# Reading a minibinder's interface with a DUF86 protein

Our target was a bacterial DUF86 domain-containing protein.

Target sequence: MDNVKNDAYYIKRLKQDLEFVVTHMKNVDIEELNANEVLLDSMLFRMIQISENAKKLSDEYKLHRGNVPWNAIYGLRNRIVHDYGNVDLNVVFETLKPDIPELLEII

Starting minibinder: MEEELRRLLRDAERQADNVENADVKEAFEAAVRYIRFLIENGVNAERARHPRMEFHFRYLALYIQGIPISPEAAEELKRLARALLRLVR

Predicted complex (target, then binder):
């Protein structure tokens, strides 16, 4: 079902979501992220959308971008199970704040 | 530094071998690959970007999806993640 002619559409959406994360995390520190449930939820929703749109890119597109950790991006599955207590917010912050801008640069 | 990385590697490998949930296992395996990269290539944040992102995205997936994880595995993942953040600046 993958098709090369749709890559431009999904790349645009993917970059829009990445840019949204970059913009809204720009002046945010970890204490602010921890205190702002709306921001955190919005950022995590964008990460899910990034994963979904990345899955739709052609194998041809991905082949030429081996520096992108595509398989790990796909690991953000669209299965939602509510158990919020197990994850260190520090790692979430490091994914959102420095990793996403770096990902945007190499996609 | 290398002694600490080798200890972290052994801990991550043990957890990857013993954890039953596939998503949690993938997170530990990503940590193994990241730590092995650091041992083999030295601690350099820019060079380690790919395995770091891979580990971070696998870890984030556990949070978003609410994957059930034992208290022991959860604490070990947190410990590994914090140690790696400290060692790789």
């Amino acid at each position: 079902m993958d098709n090369v002619k749709n890559d431009a559409y999904y790349i645009k959406r993917l970059k829009q979501d990445l840019e949204f994360v970059v913009t809204h995390m720009k002046n945010v520190d970890i204490e602010e992220l921890n205190a702002n449930e709306v921001l955190l939820d919005s950022m995590l929703f964008r990460m899910i959308q990034i994963s979904e749109n990345a899955k739709k890119l052609s194998d041809e597109y991905k082949l030429h971008r081996g520096n992108v950790p595509w398989n790990a991006i796909y690991g953000l599955r669209n299965r939602i199970v509510h158990d919020y207590g197990n994850v260190d917010l520090n790692v979430v912050f490091e994914t959102l704040k420095p990793d996403i801008p770096e990902l945007l640069e190499i996609i | 530094m290398e002694e600490e990385l080798r200890r972290l590697l052994r801990d991550a490998e043990r957890q990857a071998d013993n954890v039953e949930n596939a998503d949690v296992k993938e997170a530990f395996e990503a940590a193994v690959r990241y730590i092995r990269f650091l041992i083999e290539n030295g601690v350099n944040a820019e060079r380690a970007r790919h395995p770091r992102m891979e580990f971070h995205f696998r870890y984030l997936a556990l949070y978003i999806q609410g994957i059930p994880i034992s208290p022991e595995a959860a604490e070990e993942l947190k410990r590994l993640a914090r140690a790696l953040l400290r060692l790789v600046r």

Every structure and outcome here was computed, and none was measured.

## The flanks of the interface

Let's begin with H50Y's neighbourhood on the binder's helix 3 and a site on its helix 4, changed together as H50->Y + L85->A. H50 lay against the target's N67 and P69, hydrogen-bonding to the N67 backbone, while L85 rested on target N90 and E94. Per the model, binding moved upward relative to the start.

Y50 gave up the hydrogen bond but covered target V68 as well, and A85 made no lasting contact. The larger ring may have suited that loop, though we can't separate the two substitutions. This mutant became our baseline, the best design so far, on which the next was built.

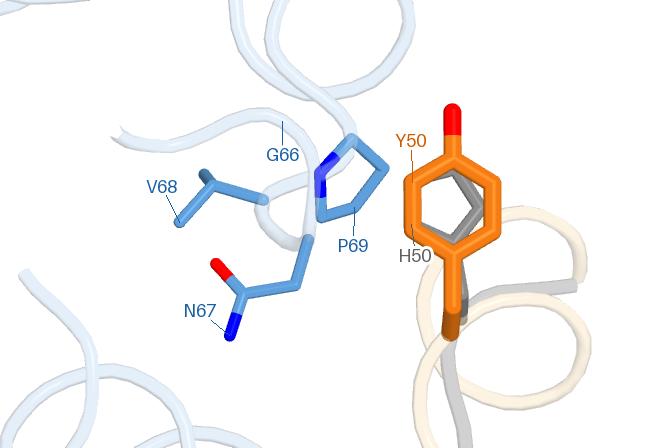
Here is H50->Y beside target N67, V68 and P69, with the old side chain gray, the new one orange and the target's residues blue. The close-ups each come from a single predicted structure, whose polar contacts are dashed; some don't hold up in repeat predictions, and the text doesn't count them.

Next came A81->V + A85->P, replacing two helix 4 alanines that had no steady hold on the target. According to the prediction, this mutant bound better than the baseline. V81 reached target N90, V91 and E94, and P85 met E94, so the pair probably filled space that the alanines had left open. Both were carried forward.

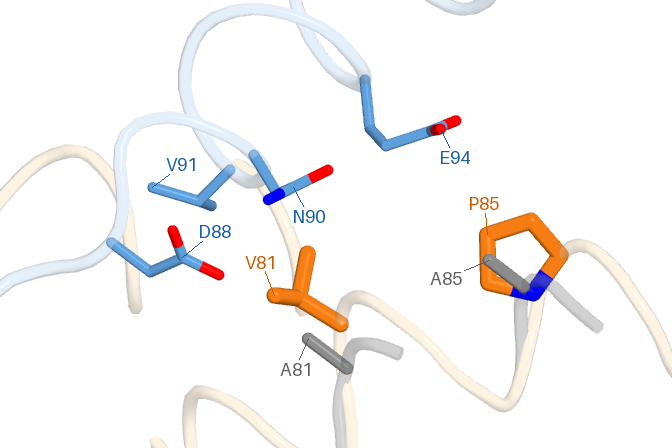
A81->V + A85->P is shown with target D88, N90, V91 and E94.

## Along helix 3

Now consider F57->H + R58->P. F57 sat among the target's M47, A72, I73, L76 and T95, and R58 leaned on A72. The binder's predicted grip was greatly loosened.

The model could not place this mutant reliably, so we had no new contacts to read. A polar ring in a greasy pocket and a proline in mid-helix were both plausible culprits. The baseline stood.

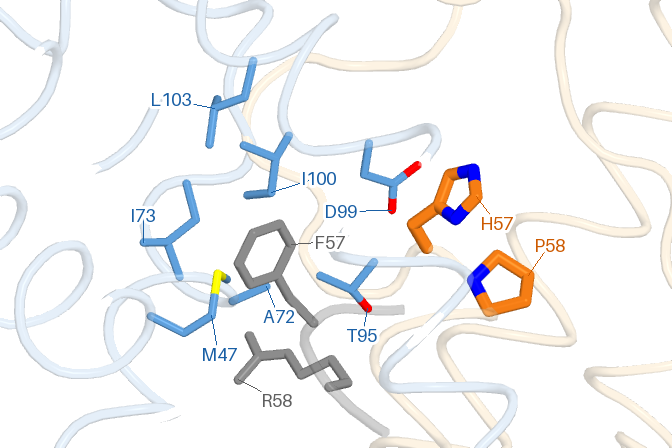
F57->H + R58->P is laid onto the earlier design's pose, near target M47, A72, I73 and T95.

L60->Y replaced a leucine that touched target L76, V92 and T95. Modelled binding moved downward, and the leucine stayed. The tyrosine reached target L44 and M47 but left T95, and the binder's P85 came off target E94. Perhaps the bulky, hydroxyl-tipped ring fitted this mostly hydrophobic patch less well.

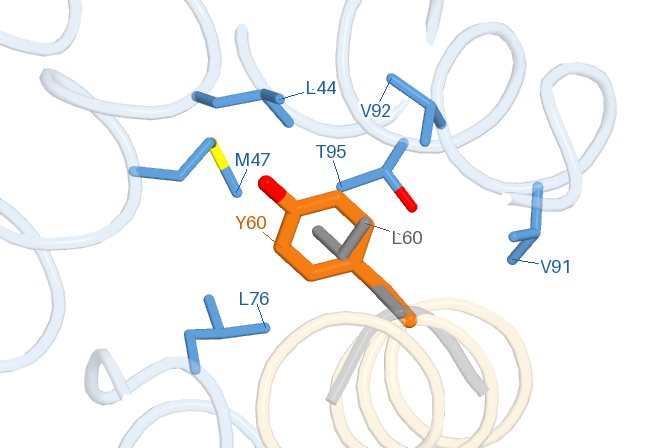
L60->Y appears among target L44, M47, L76, V92 and T95.

What about P51->Y, where the proline had no regular partner on the target? The mutant was predicted to bind better than the baseline, and Y51 was kept.

The tyrosine had no partner either, so direct contact didn't explain this. Elsewhere, binder R47 gained a hydrogen bond to target N67, while binder A61 and Y63 met target L76 and N86, respectively. Removing a proline may have let helix 3 settle more favorably.

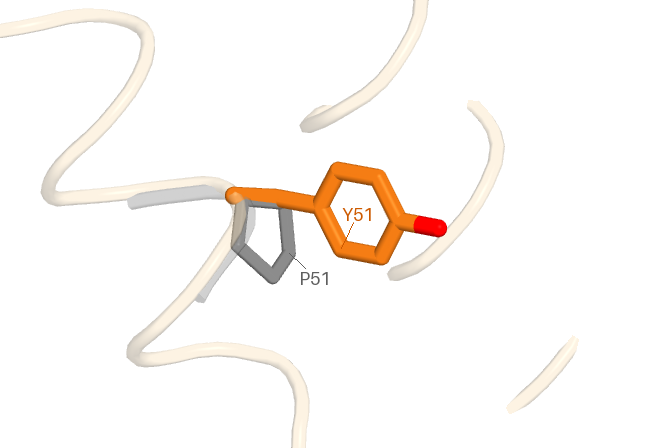
P51->Y is shown with no target residue near enough to draw.

## The end of helix 3 and the face of helix 4

The binder was next altered by Q65->R, at a glutamine that hydrogen-bonded to the backbone of target G75. Its computed grip stayed about as it was. The arginine lost that bond and lay against target R77, a like charge. Gains elsewhere, including a salt bridge from binder R49 to target E105, may have compensated. Q65 remained in the baseline.

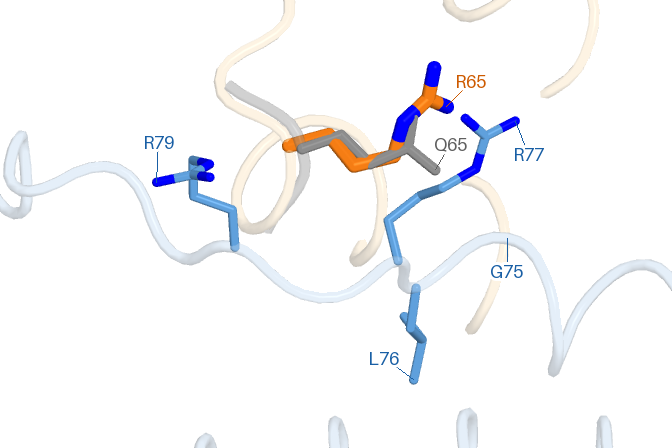
Q65->R is seen beside target G75, L76, R77 and R79.

In I64->R + P85->L, the outgoing isoleucine touched target I48, L76 and N78, and the proline touched target E94. Per the model, binding fell steeply, and neither substitution was kept.

Notice that R64 still met target I48 and L76 and added hydrogen bonds to the backbone of target R77, R79 and V81, while L85 still met E94. Those bonds may not have repaid the cost of putting a charge against hydrophobic residues, though the arginine was never tested alone.

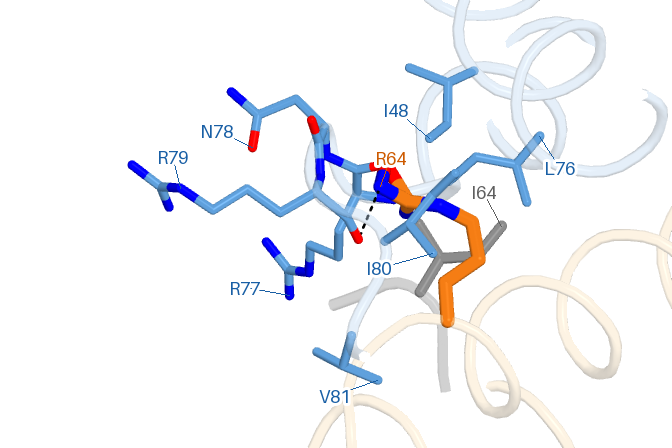
I64->R is shown with target I48, L76 and the stretch from R77 to V81.

Then came Q65->E + V81->L. Recall that Q65 bonded to the target's G75 backbone; the binder's V81 rested on target N90 and V91. According to the prediction, this mutant bound worse than the baseline, and it was set aside.

E65 only grazed the target. L81 added target E94, but binder Y59 lost its hold on target D88. The missing hydrogen bonds or crowding by the leucine could have been responsible.

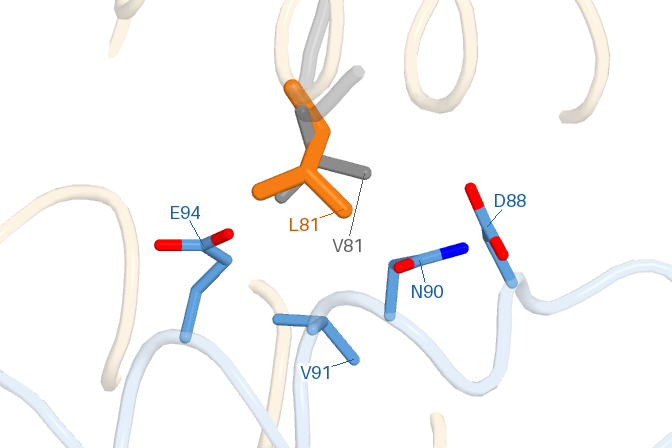
The binder's V81->L appears beside target D88, N90, V91 and E94.

## Polar contacts and nearby packing

R47->E + V81->T changed that same valine, along with the arginine that hydrogen-bonded to target N67. The predicted grip was essentially unchanged, so the baseline stood. E47 made no steady contact, while T81 kept the valine's partners and hydrogen-bonded to target D88. Either both changes mattered little, or a loss and a gain cancelled.

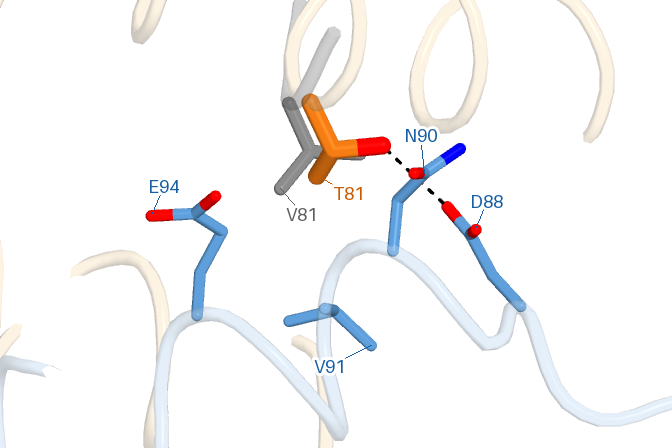
The binder's V81->T is drawn with target D88, N90, V91 and E94.

Take R52->K + A61->S. R52 formed salt bridges with target D99 and E102, and A61 sat against target G75 and L76. Modelled binding moved neither up nor down appreciably. Lysine preserved the bridges, and serine kept the packing while adding a hydrogen bond to the G75 backbone. Conserving charge at one site and small size at the other apparently sufficed. Neither was adopted.

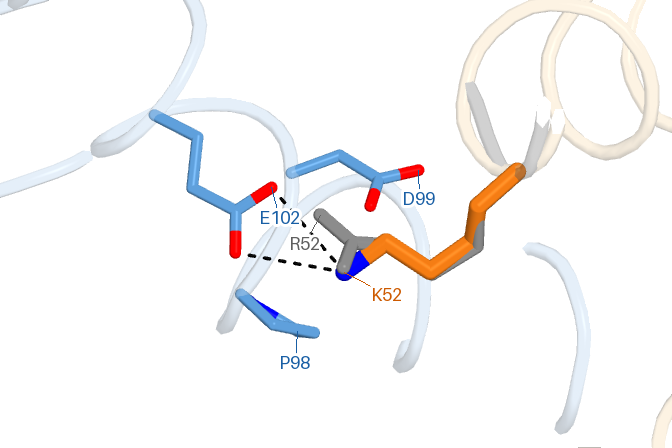
R52->K is shown facing target P98, D99 and E102.

K78->H + V81->T replaced a lysine that just brushed target D88 and, again, the valine on target N90 and V91. The mutant was predicted to bind much like the baseline, which was retained. H78 settled against target D88, and T81 hydrogen-bonded to it while keeping V91. So in both pairings, the threonine's extra bond came with no evident net benefit.

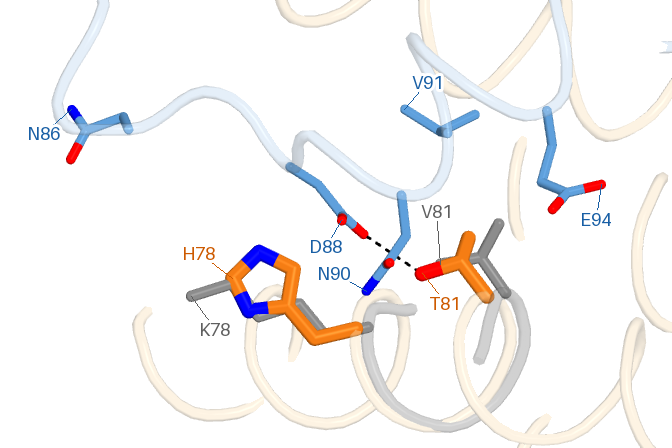
K78->H + V81->T appears near target N86, D88, N90 and V91.

With I64->R + V81->Y, the binder exchanged the isoleucine on target I48, L76 and N78 and the valine on target N90 and V91. Its computed grip was severely loosened, and the pair was dropped. No trustworthy arrangement of the complex emerged. Both mutants carrying R64 had now fared badly, which cast suspicion on the arginine, although the large tyrosine could have contributed.

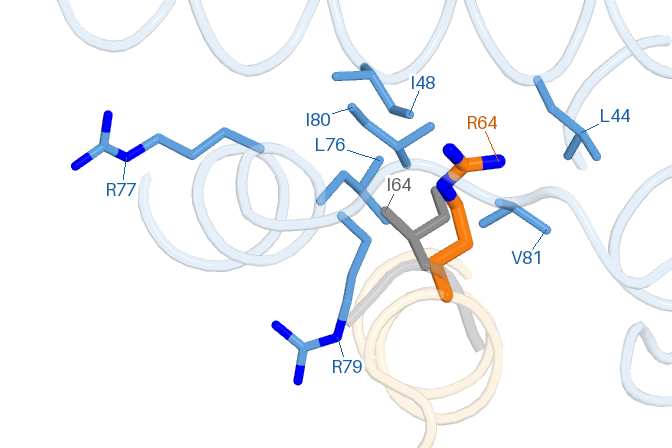
I64->R is drawn with target L44, I48, L76 and R77.

## The aromatic and charged patches of helix 3

F57->Y added just a hydroxyl to the ring that, in this baseline, touched target P69, A72, I73, L76 and T95. Per the model, binding moved downward. Y57 occupied much the same pocket, trading target P69 for M47. A hydroxyl probably cost something to bury there, which would also fit the earlier histidine mutant. Phenylalanine stayed.

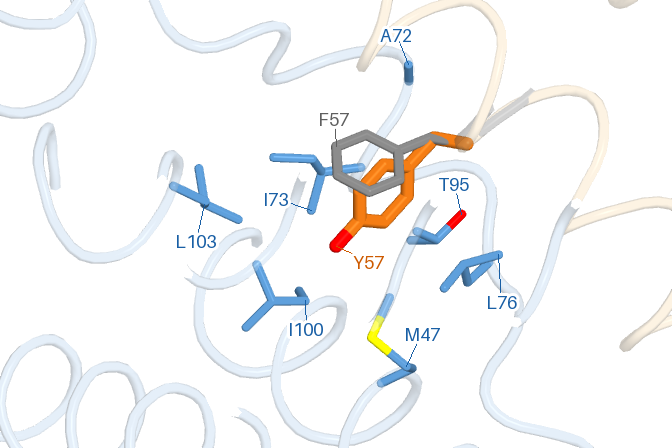
F57->Y is seen among target M47, A72, I73, L76 and T95.

In R47->Q + M53->R, the original arginine bonded to target N67, and the methionine lay on target P69 and D99. According to the prediction, the mutant bound far worse than the baseline and was not kept.

Q47 lost contact, while R53 kept target D99, left P69 and formed a salt bridge with E102. Since losing R47 had been tolerated in another pairing, the likelier cause was losing methionine's nonpolar packing, though nothing isolated it.

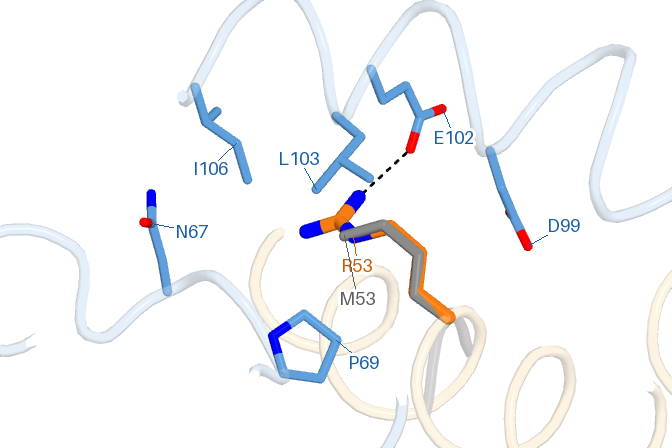
M53->R is shown near target P69, D99, E102 and L103.

R52->N took us back to the arginine that bridged to target D99 and E102. The predicted grip was loosened, so R52 remained. Short, neutral asparagine scarcely reached D99. Set beside the lysine mutant, this suggested that the acidic patch called for a long, positively charged side chain.

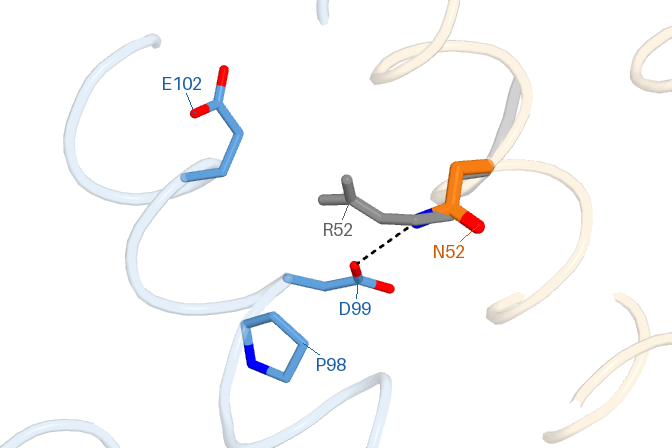
R52->N appears opposite target P98, D99 and E102.

Y59->M replaced a tyrosine that lay against target D88 and V91 and hydrogen-bonded to D88. Modelled binding declined, and the baseline held. Methionine retained only V91, and the binder's neighboring L60 slipped off target V91 and T95. The tyrosine probably served as both a polar anchor and a packing surface.

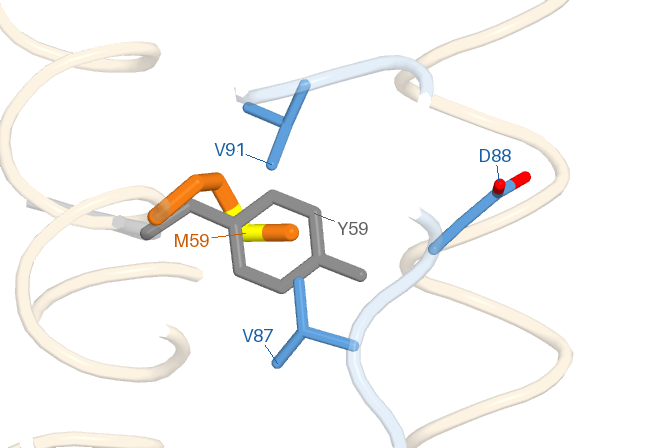
Y59->M is drawn beside target V87, D88 and V91.

## The interface as a whole

The best design overall was therefore the baseline reached with P51->Y. Relative to the start it carried H50->Y + P51->Y + A81->V + L85->P, and it was predicted to bind far better, with a confidently modelled interface.

Its sequence: MEEELRRLLRDAERQADNVENADVKEAFEAAVRYIRFLIENGVNAERARYYRMEFHFRYLALYIQGIPISPEAAEELKRLVRALPRLVR

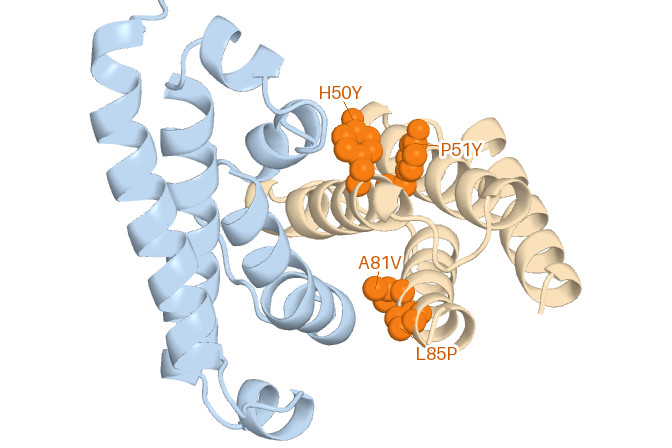
The whole final complex has the target in pale blue and the binder in pale orange, with side chains that differ from the start as orange spheres.

So what did this target want? On the binder's helix 3, the predictions favored a hydrophobic core of F57, L60 and probably I64 around target L76, likely helped by M53. Beside that core they favored a long positive side chain at 52 for target D99 and E102, and tyrosine at 59 for target D88.

On the flanks, they favored tyrosine over proline at binder position 51 and, on evidence from paired substitutions, tyrosine at 50, compact valine or threonine at 81, and proline at 85. They went against mutants that put polar rings at 57 or 60, arginine at 53 or 64, or proline at 58, even when new hydrogen bonds or salt bridges appeared.